The target is the omega subunit of DNA-directed RNA polymerase from Verrucomicrobiota, a small component of the enzyme that transcribes bacterial genes. The site is mostly helical, a stretch of hydrophobic side chains with several acidic residues and a few loop positions around it. The binder is a 121-residue nanobody.

Target sequence: MNSKLLEAALQRVANPELLVNIVSRRVRQLIQGHRPLVQPEPRMDYADIALQEIAEGKLSYELAPVEDEQETPAKVL

Starting nanobody: QVQLVESGGGLVQAGGSLRLSCAASGYTSSIDLMGWFRQAPGKEREGVAAMVSSSGYTLYADSVKGRFTISRDKGKNTVYLQMDSLKPEDTATYYCAAFRLTPYEIEPLQWGQGTQVTVSS

Predicted complex (target, then binder):
Amino acid sequence: MNSKLLEAALQRVANPELLVNIVSRRVRQLIQGHRPLVQPEPRMDYADIALQEIAEGKLSYELAPVEDEQETPAKVL
Amino acid sequence: QVQLVESGGGLVQAGGSLRLSCAASGYTSSIDLMGWFRQAPGKEREGVAAMVSSSGYTLYADSVKGRFTISRDKGKNTVYLQMDSLKPEDTATYYCAAFRLTPYEIEPLQWGQGTQVTVSS
Repeated sequence: MNSKLLEAALQRVANPELLVNIVSRRVRQLIQGHRPLVQPEPRMDYADIALQEIAEGKLSYELAPVEDEQETPAKVL
Repeated sequence: QVQLVESGGGLVQAGGSLRLSCAASGYTSSIDLMGWFRQAPGKEREGVAAMVSSSGYTLYADSVKGRFTISRDKGKNTVYLQMDSLKPEDTATYYCAAFRLTPYEIEPLQWGQGTQVTVSS
């Protein structure tokens, strides 16, 4: 078990239940052939890759739940 | 197989303290992470505190930092949650949970049955 990656990911996602869900979702993507967002080391499993991606902040926007958002006509940025 | 037994819940006045215990047995060498979670009626379950088994690294939800402390005994199979400065909003059923890191996921191994903590004003 790669406890250093687990610790590093937990420093970014201090909610273990949320981390479980993020890793599960990301591992499914990697298995489906999505490109890793970090350089995998030869001994890294899919979960290790996902944990490193989380630790490096590569997946932070995918942590948020799906949200409904309204556009207003007056909002121009 | 892992078994978890929680204890230590109860009724306490605001500002008071409680200490929860979670004793793990069975294949405890498979546990990579142990944590405390809570669920109040009508709310989603949320993480409170957790500890990485190999290193003892700890983490806390922002809402409990400075008030709650997770610790463990020398055998590393019992974790504790010291809850100080308790508030009515800490009222919930508290669950201990254990997890294993596999090549494909962080696998939930077991959840405890829960212990009630009620903080009265």

Every structure and outcome here is computed, with effects on binding read from predicted complexes rather than measured. Residues are numbered sequentially along each chain, without an antibody numbering scheme.

In the starting model, the nanobody's CDR2 loop lies along the target from S3 to P16, its framework meets target P16 and E17, and its CDR3 loop covers the helix from L19 to I31 and the region around Y46. Each round mutates the parent sequence, meaning the best design so far, and is compared with it. Mutations are always in the binder.

## Round 1: L101W

Does the L101W variant bind more tightly or more loosely than the parent sequence? Far more loosely, the prediction says. L101, in CDR3, rests against target M1 and L51, and with tryptophan there the nanobody has no reliable placement. Both side chains are hydrophobic, so the likely trouble is fitting a broad, rigid ring system into a space suited to leucine.

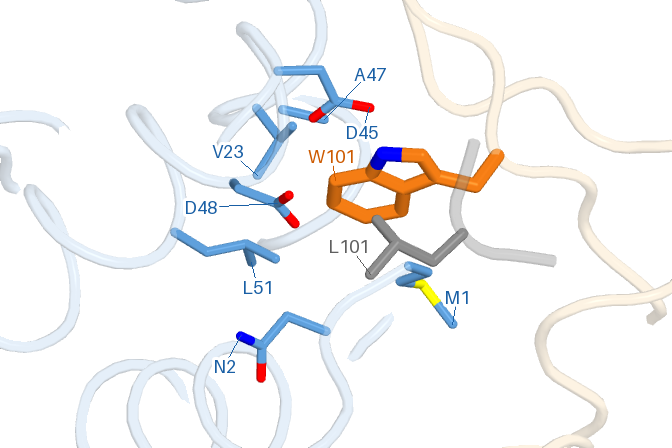
L101W beside target M1, A47, D48 and L51, with the old side chain in gray, the new one in orange and target residues in blue. Each close-up shows one of several predicted models, with close polar atoms joined by dashes; some don't hold up in repeat predictions, and the text doesn't count them.

## Round 2: Y104K

Does Y104K leave binding unchanged? No, predicted binding goes down. The CDR3 tyrosine lies against target V27, I31 and Y46, while the lysine variant yields no trustworthy complex. A flexible, charged chain is probably a poor substitute for an aromatic ring on this greasy patch.

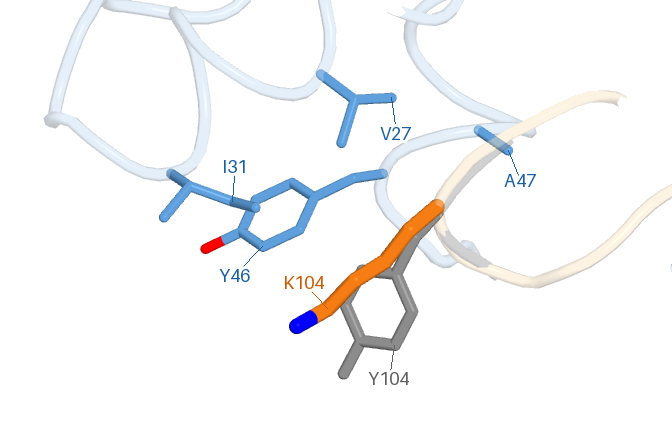
Y104K with target V27, I31, Y46 and A47.

## Round 3: Y57N+L101Y

Were the binder to carry Y57N+L101Y, how would it fare? Far worse than the parent sequence, by prediction. Y57 in CDR2 normally touches target E7 and Q11, and binder L101 meets M1 and L51, but the variant's position is too uncertain to read contacts from. A bulky ring at 101 echoes round 1, though the two mutations cannot be separated here.

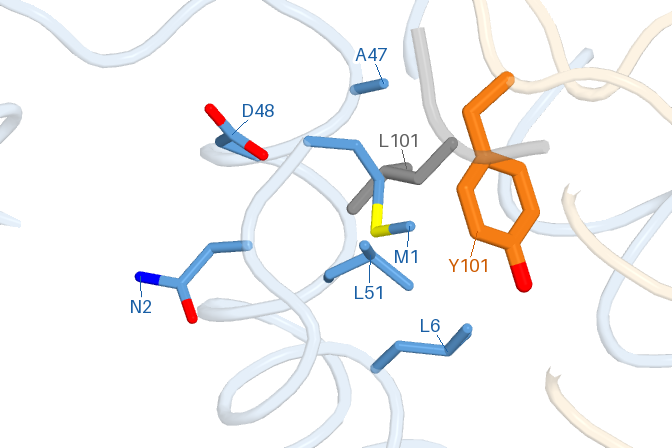
L101Y with target M1, L6, A47 and L51.

## Round 4: D32L+Y57L

Is there any binding benefit from D32L+Y57L? None, and the predicted cost is large. In the parent sequence, D32 in CDR1 contacts target M1, and Y57 lies over target E7 and Q11. The double mutant finds no convincing fit. Leucine offers those polar helix residues no hydrogen bonding, but removing the charge at 32 could matter as well.

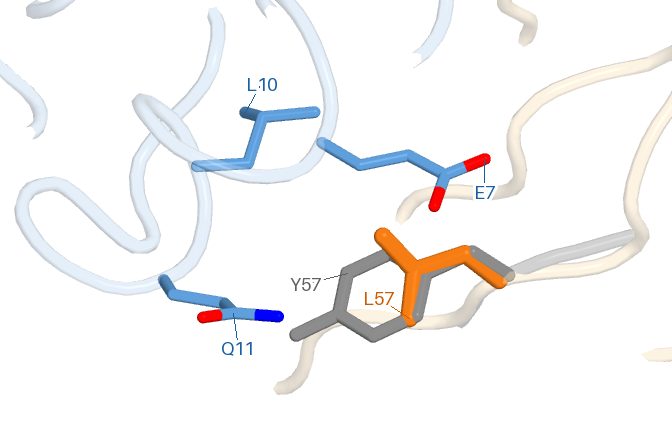
Y57L laid onto the parent pose, near target E7, L10 and Q11.

## Round 5: Y57K

Will Y57K let the binder engage the target more strongly? No, it is predicted to bind about as strongly, so the parent sequence keeps tyrosine. Lysine stays against target E7 and gives up Q11. The aromatic ring appears dispensable, perhaps because a long, positive side chain also makes a reasonable neighbor for glutamate.

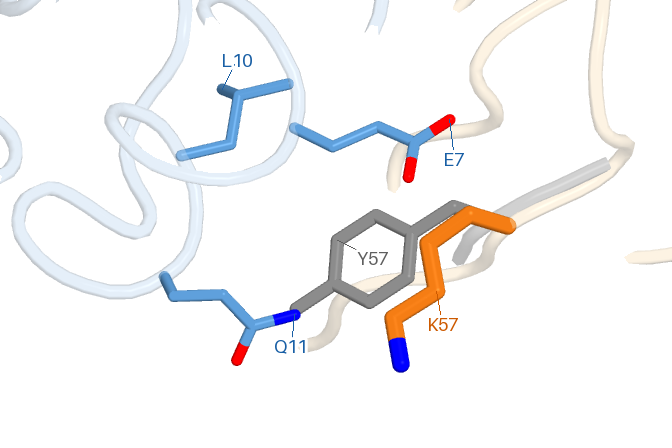
Y57K with target E7, L10 and Q11.

## Round 6: S55H+P103K

Does S55H+P103K tighten or loosen the hold on the target? It loosens the predicted hold a great deal, leaving no dependable pose. S55 in CDR2 ordinarily hydrogen bonds to target E7. P103 in CDR3 sits against target D45, and its backbone hydrogen bonds to the backbone of Y46 and A47. Hydrogen bonds need precise geometry, which either mutation could disturb.

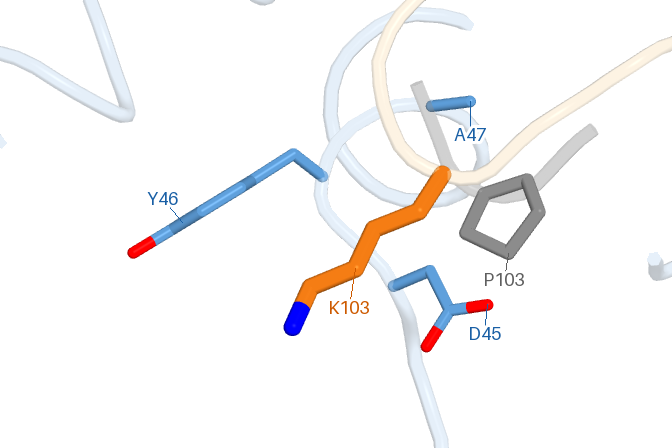
P103K with target D45, Y46 and A47.

## Round 7: S55K+I106A

Does binding stay the same with S55K+I106A? No, computed binding falls sharply. The pair replaces the serine bonded to target E7 and shortens the CDR3 isoleucine that covers target L19, V20 and V23. No clear binding mode remains. Lost hydrophobic packing is a plausible cause, although the lysine may share the blame.

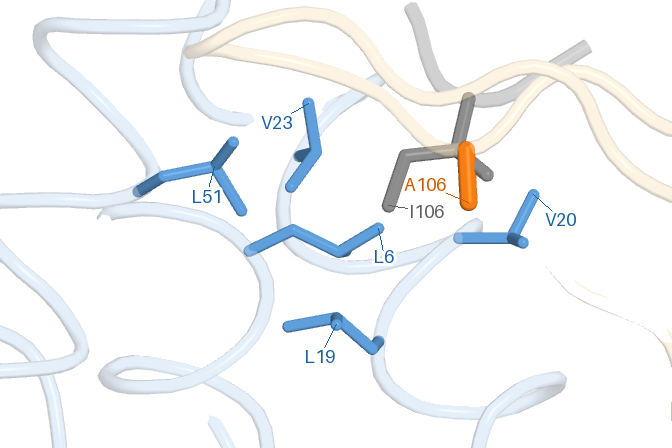
I106A laid onto the parent pose, near target L19, V20 and V23.

## Round 8: P103H

How would the binder fare with P103H alone? It is expected to do far worse than the parent sequence. Where proline meets target D45, Y46 and A47, the histidine variant cannot be placed with confidence. Proline restricts its own backbone, and it probably holds this part of CDR3 in the shape that the backbone hydrogen bonds require.

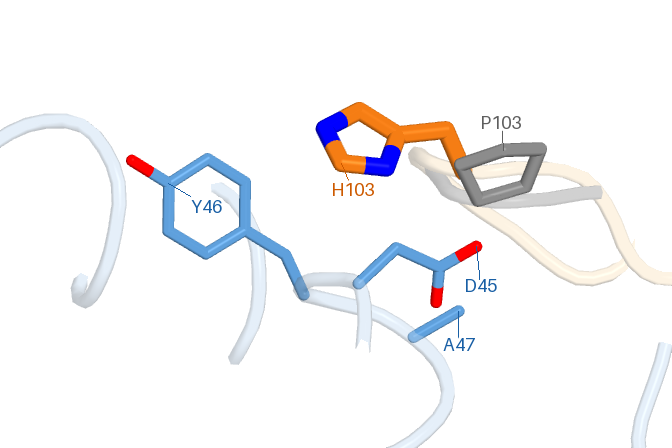
P103H with target D45, Y46 and A47.

## Round 9: P108R

Does P108R bring any binding benefit? Yes, a large predicted benefit, and this variant becomes the parent sequence. Neither proline nor arginine at this CDR3 position touches the target consistently in these models, so the contacts do not explain the gain. Positive charge near target E17 might help, as might a freer backbone, but both ideas are conjecture.

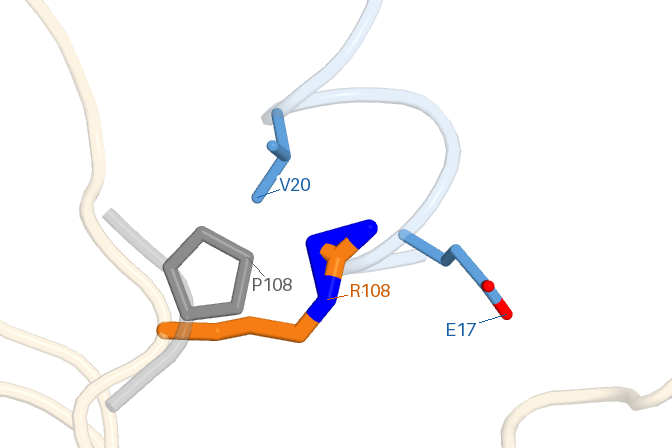
P108R with target E17 and V20.

## Round 10: I106L

Will I106L make the binder grip more strongly? No, the modelled grip is about the same, and isoleucine stays. In the current parent sequence, I106 contacts target L19 and V20. Leucine keeps both and reaches L6 too, suggesting that either similarly sized hydrophobic residue will serve.

Other contacts shift. Binder R108 takes over the salt bridge to target E17 from framework R45, binder Y57 gains a hydrogen bond to Q11, and binder Y104 loses touch with V27. New contacts need not add up to a better design.

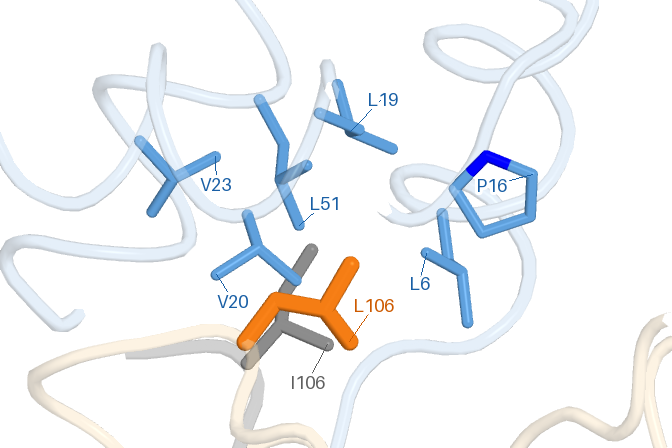
I106L with target L6, L19, V20 and V23.

## Round 11: L33S+P103R

Is binding tighter or looser with L33S+P103R? Much looser in the prediction, with no credible arrangement of the two proteins. L33 in CDR1 leans on target P16, and binder P103 supplies the backbone pairing with Y46 and A47. Arginine might look like a good partner for target D45, but the result fits the earlier cost of replacing this proline. Serine at 33 may add to the damage.

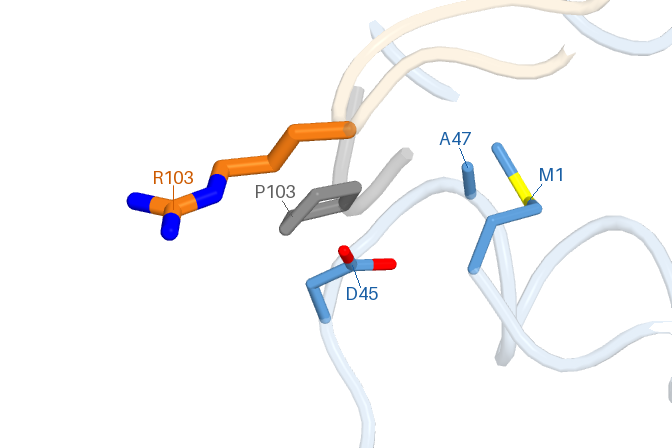
P103R with target M1, D45 and A47.

## Round 12: D32N+L33F

Does D32N+L33F leave binding where it is? No, modelled binding declines. Binder position 32 only grazes target M1 and L6, whether it holds aspartate or asparagine. Phenylalanine at 33 keeps the contact with target P16 and adds L6, so the contacts give no obvious reason for the decline. The larger ring or the lost charge could be responsible.

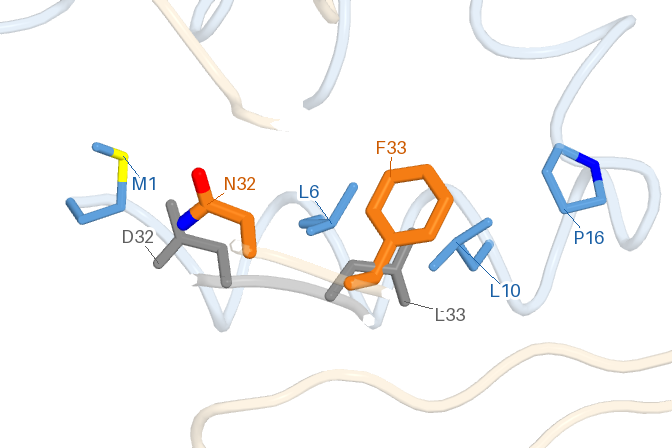
D32N+L33F with target M1, L6, L10 and P16.

## Round 13: Y57L+F99R

If the binder carried Y57L+F99R, how would it compare? The prediction puts it far below the parent sequence, with no settled pose. Binder Y57 otherwise covers target E7 and Q11, and F99 in CDR3 presses on target V20. Putting a charge against valine is probably costly, but Y57L also appears in the poor result of round 4, so neither mutation is cleared.

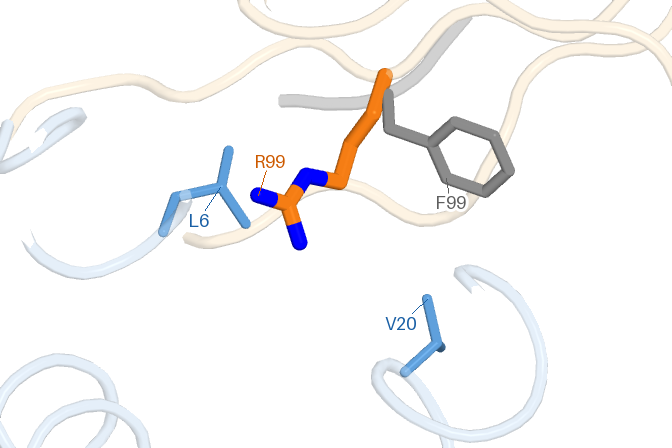
F99R laid onto the parent pose, near target L6 and V20.

## Round 14: S54N+T102A

Is anything gained from S54N+T102A? No, the pair is a major predicted liability. S54 in CDR2 hydrogen bonds to target S3, while T102 in CDR3 just brushes target A47. After both changes, the nanobody's placement is unresolved. Asparagine may be too long for the serine's bond, or threonine may help shape its loop, and this round cannot tell which.

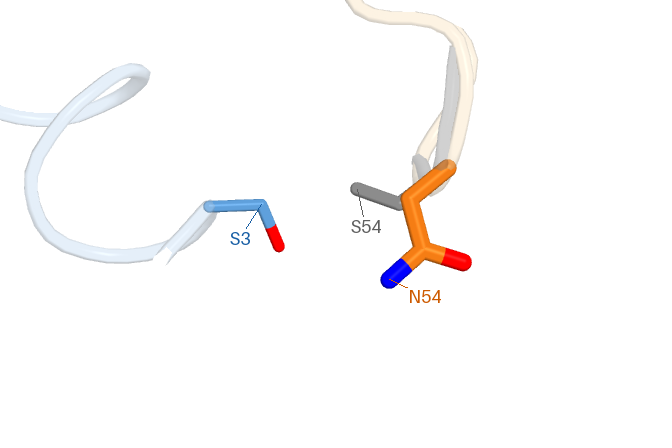
S54N laid onto the parent pose, near target S3.

## Round 15: I106G

Will I106G let the binder hold on more strongly? No, it is predicted to hold far less strongly, and no reliable complex emerges. Glycine removes the side chain that meets target L19 and V20, and it makes the backbone more flexible. Since leucine is tolerated here, the position seems to need hydrophobic bulk more than one exact shape.

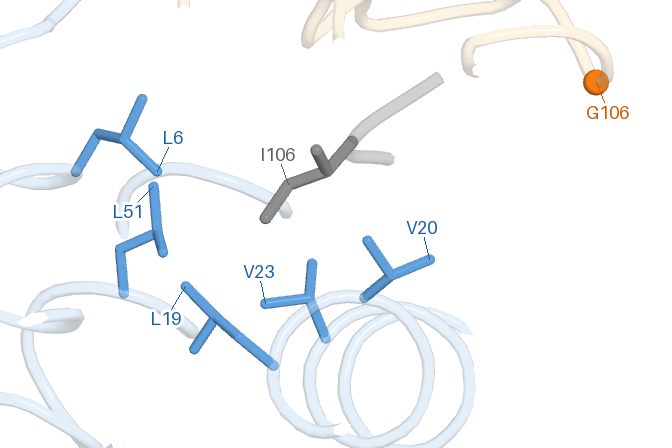
I106G laid onto the parent pose, near target L19, V20 and V23.

## Round 16: S55Q+L59D

Does the S55Q+L59D variant bind more tightly or more loosely? Far more loosely, as modelled, and its orientation on the target is unclear. L59 in CDR2 nestles against target L10, A14 and P16, a nonpolar surface that would do little to repay aspartate for shedding its water. Glutamine at 55 may also upset the hydrogen bond to target E7, so the cause remains open.

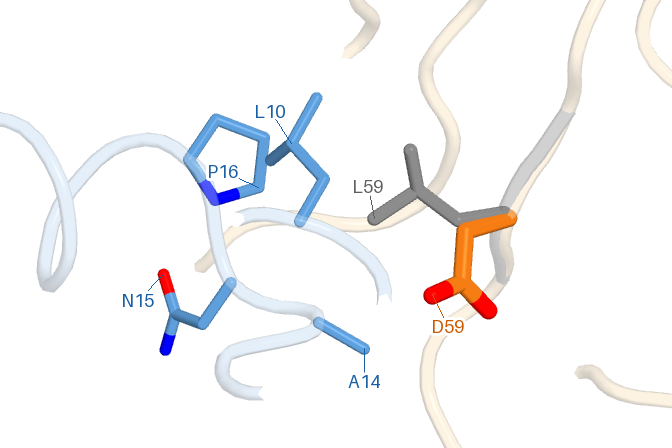
L59D laid onto the parent pose, near target L10, A14, N15 and P16.

## Round 17: F99Y+R100Q

Is binding unchanged by F99Y+R100Q? No, predicted binding goes up, and both mutations join the parent sequence. Tyrosine keeps phenylalanine's contact with target V20, extends to P16 and E17, and hydrogen bonds to E17. Binder R108 also replaces R45 as that glutamate's salt bridge partner.

Position 100 has no consistent target contact before or after. The added hydroxyl at 99 is an attractive explanation, but R100Q changes the loop's charge and could contribute indirectly.

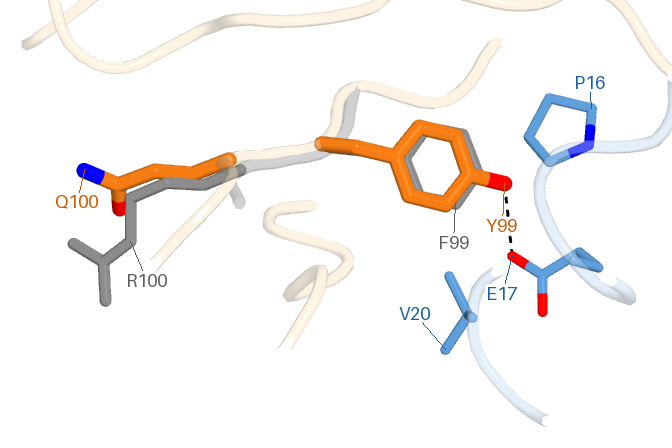
F99Y+R100Q with the old binder laid onto the new pose, near target P16, E17 and V20.

## Round 18: Y99R

Were the binder to carry Y99R, how would it do? Far worse than the parent sequence, according to the prediction, so tyrosine stays. Y99 lies against target P16, E17 and V20 while bonding to E17, whereas the arginine variant has no well-defined pose. Arginine could in principle pair with glutamate, but phenylalanine and tyrosine both work here, which suggests that the ring matters most.

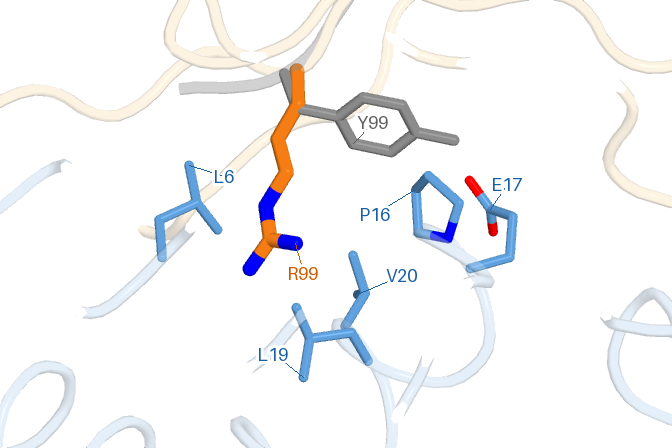
Y99R laid onto the parent pose, near target P16, E17 and V20.

## The resulting design

The best design carries F99Y+R100Q+P108R. It is predicted to bind far better than the starting nanobody, with moderate confidence in the modelled interface.

Final sequence: QVQLVESGGGLVQAGGSLRLSCAASGYTSSIDLMGWFRQAPGKEREGVAAMVSSSGYTLYADSVKGRFTISRDKGKNTVYLQMDSLKPEDTATYYCAAYQLTPYEIERLQWGQGTQVTVSS

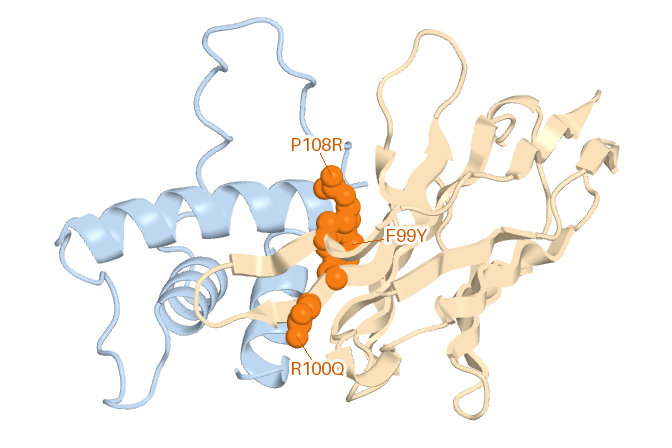
The whole final complex, with the target in pale blue, the binder in pale orange and the side chains changed by F99Y+R100Q+P108R as orange spheres.

## What this target wants

The predictions favor a CDR3 that covers the target's nonpolar surface with well-sized side chains: leucine at 101 against M1 and L51, an aromatic ring at 104 against V27, I31 and Y46, and isoleucine or leucine at 106 against L19 and V20. They also favor proline at 103, where the binder's backbone pairs with target Y46 and A47.

Around target E17, the preferred binder has tyrosine at 99, combining packing with a hydrogen bond, and arginine at 108, with framework F37 and W111 alongside. The tyrosine's benefit is seen only together with R100Q. The arginine helps on its own, though its gain appears before its salt bridge is steady.

In CDR2, the favored design keeps serines at 54 and 55 for hydrogen bonds to target S3 and E7, and leucine at 59 against L10 and A14. These, like L33 in CDR1, are changed only in pairs, so their individual importance is less certain. Position 57 accepts tyrosine or lysine.

The predictions argue against large rings at binder position 101, replacing P103, lysine at 104, stripping the side chain from 106, and arginine at 99. Even with acidic target residues nearby, they favor keeping charge away from the positions that cover the hydrophobic surface.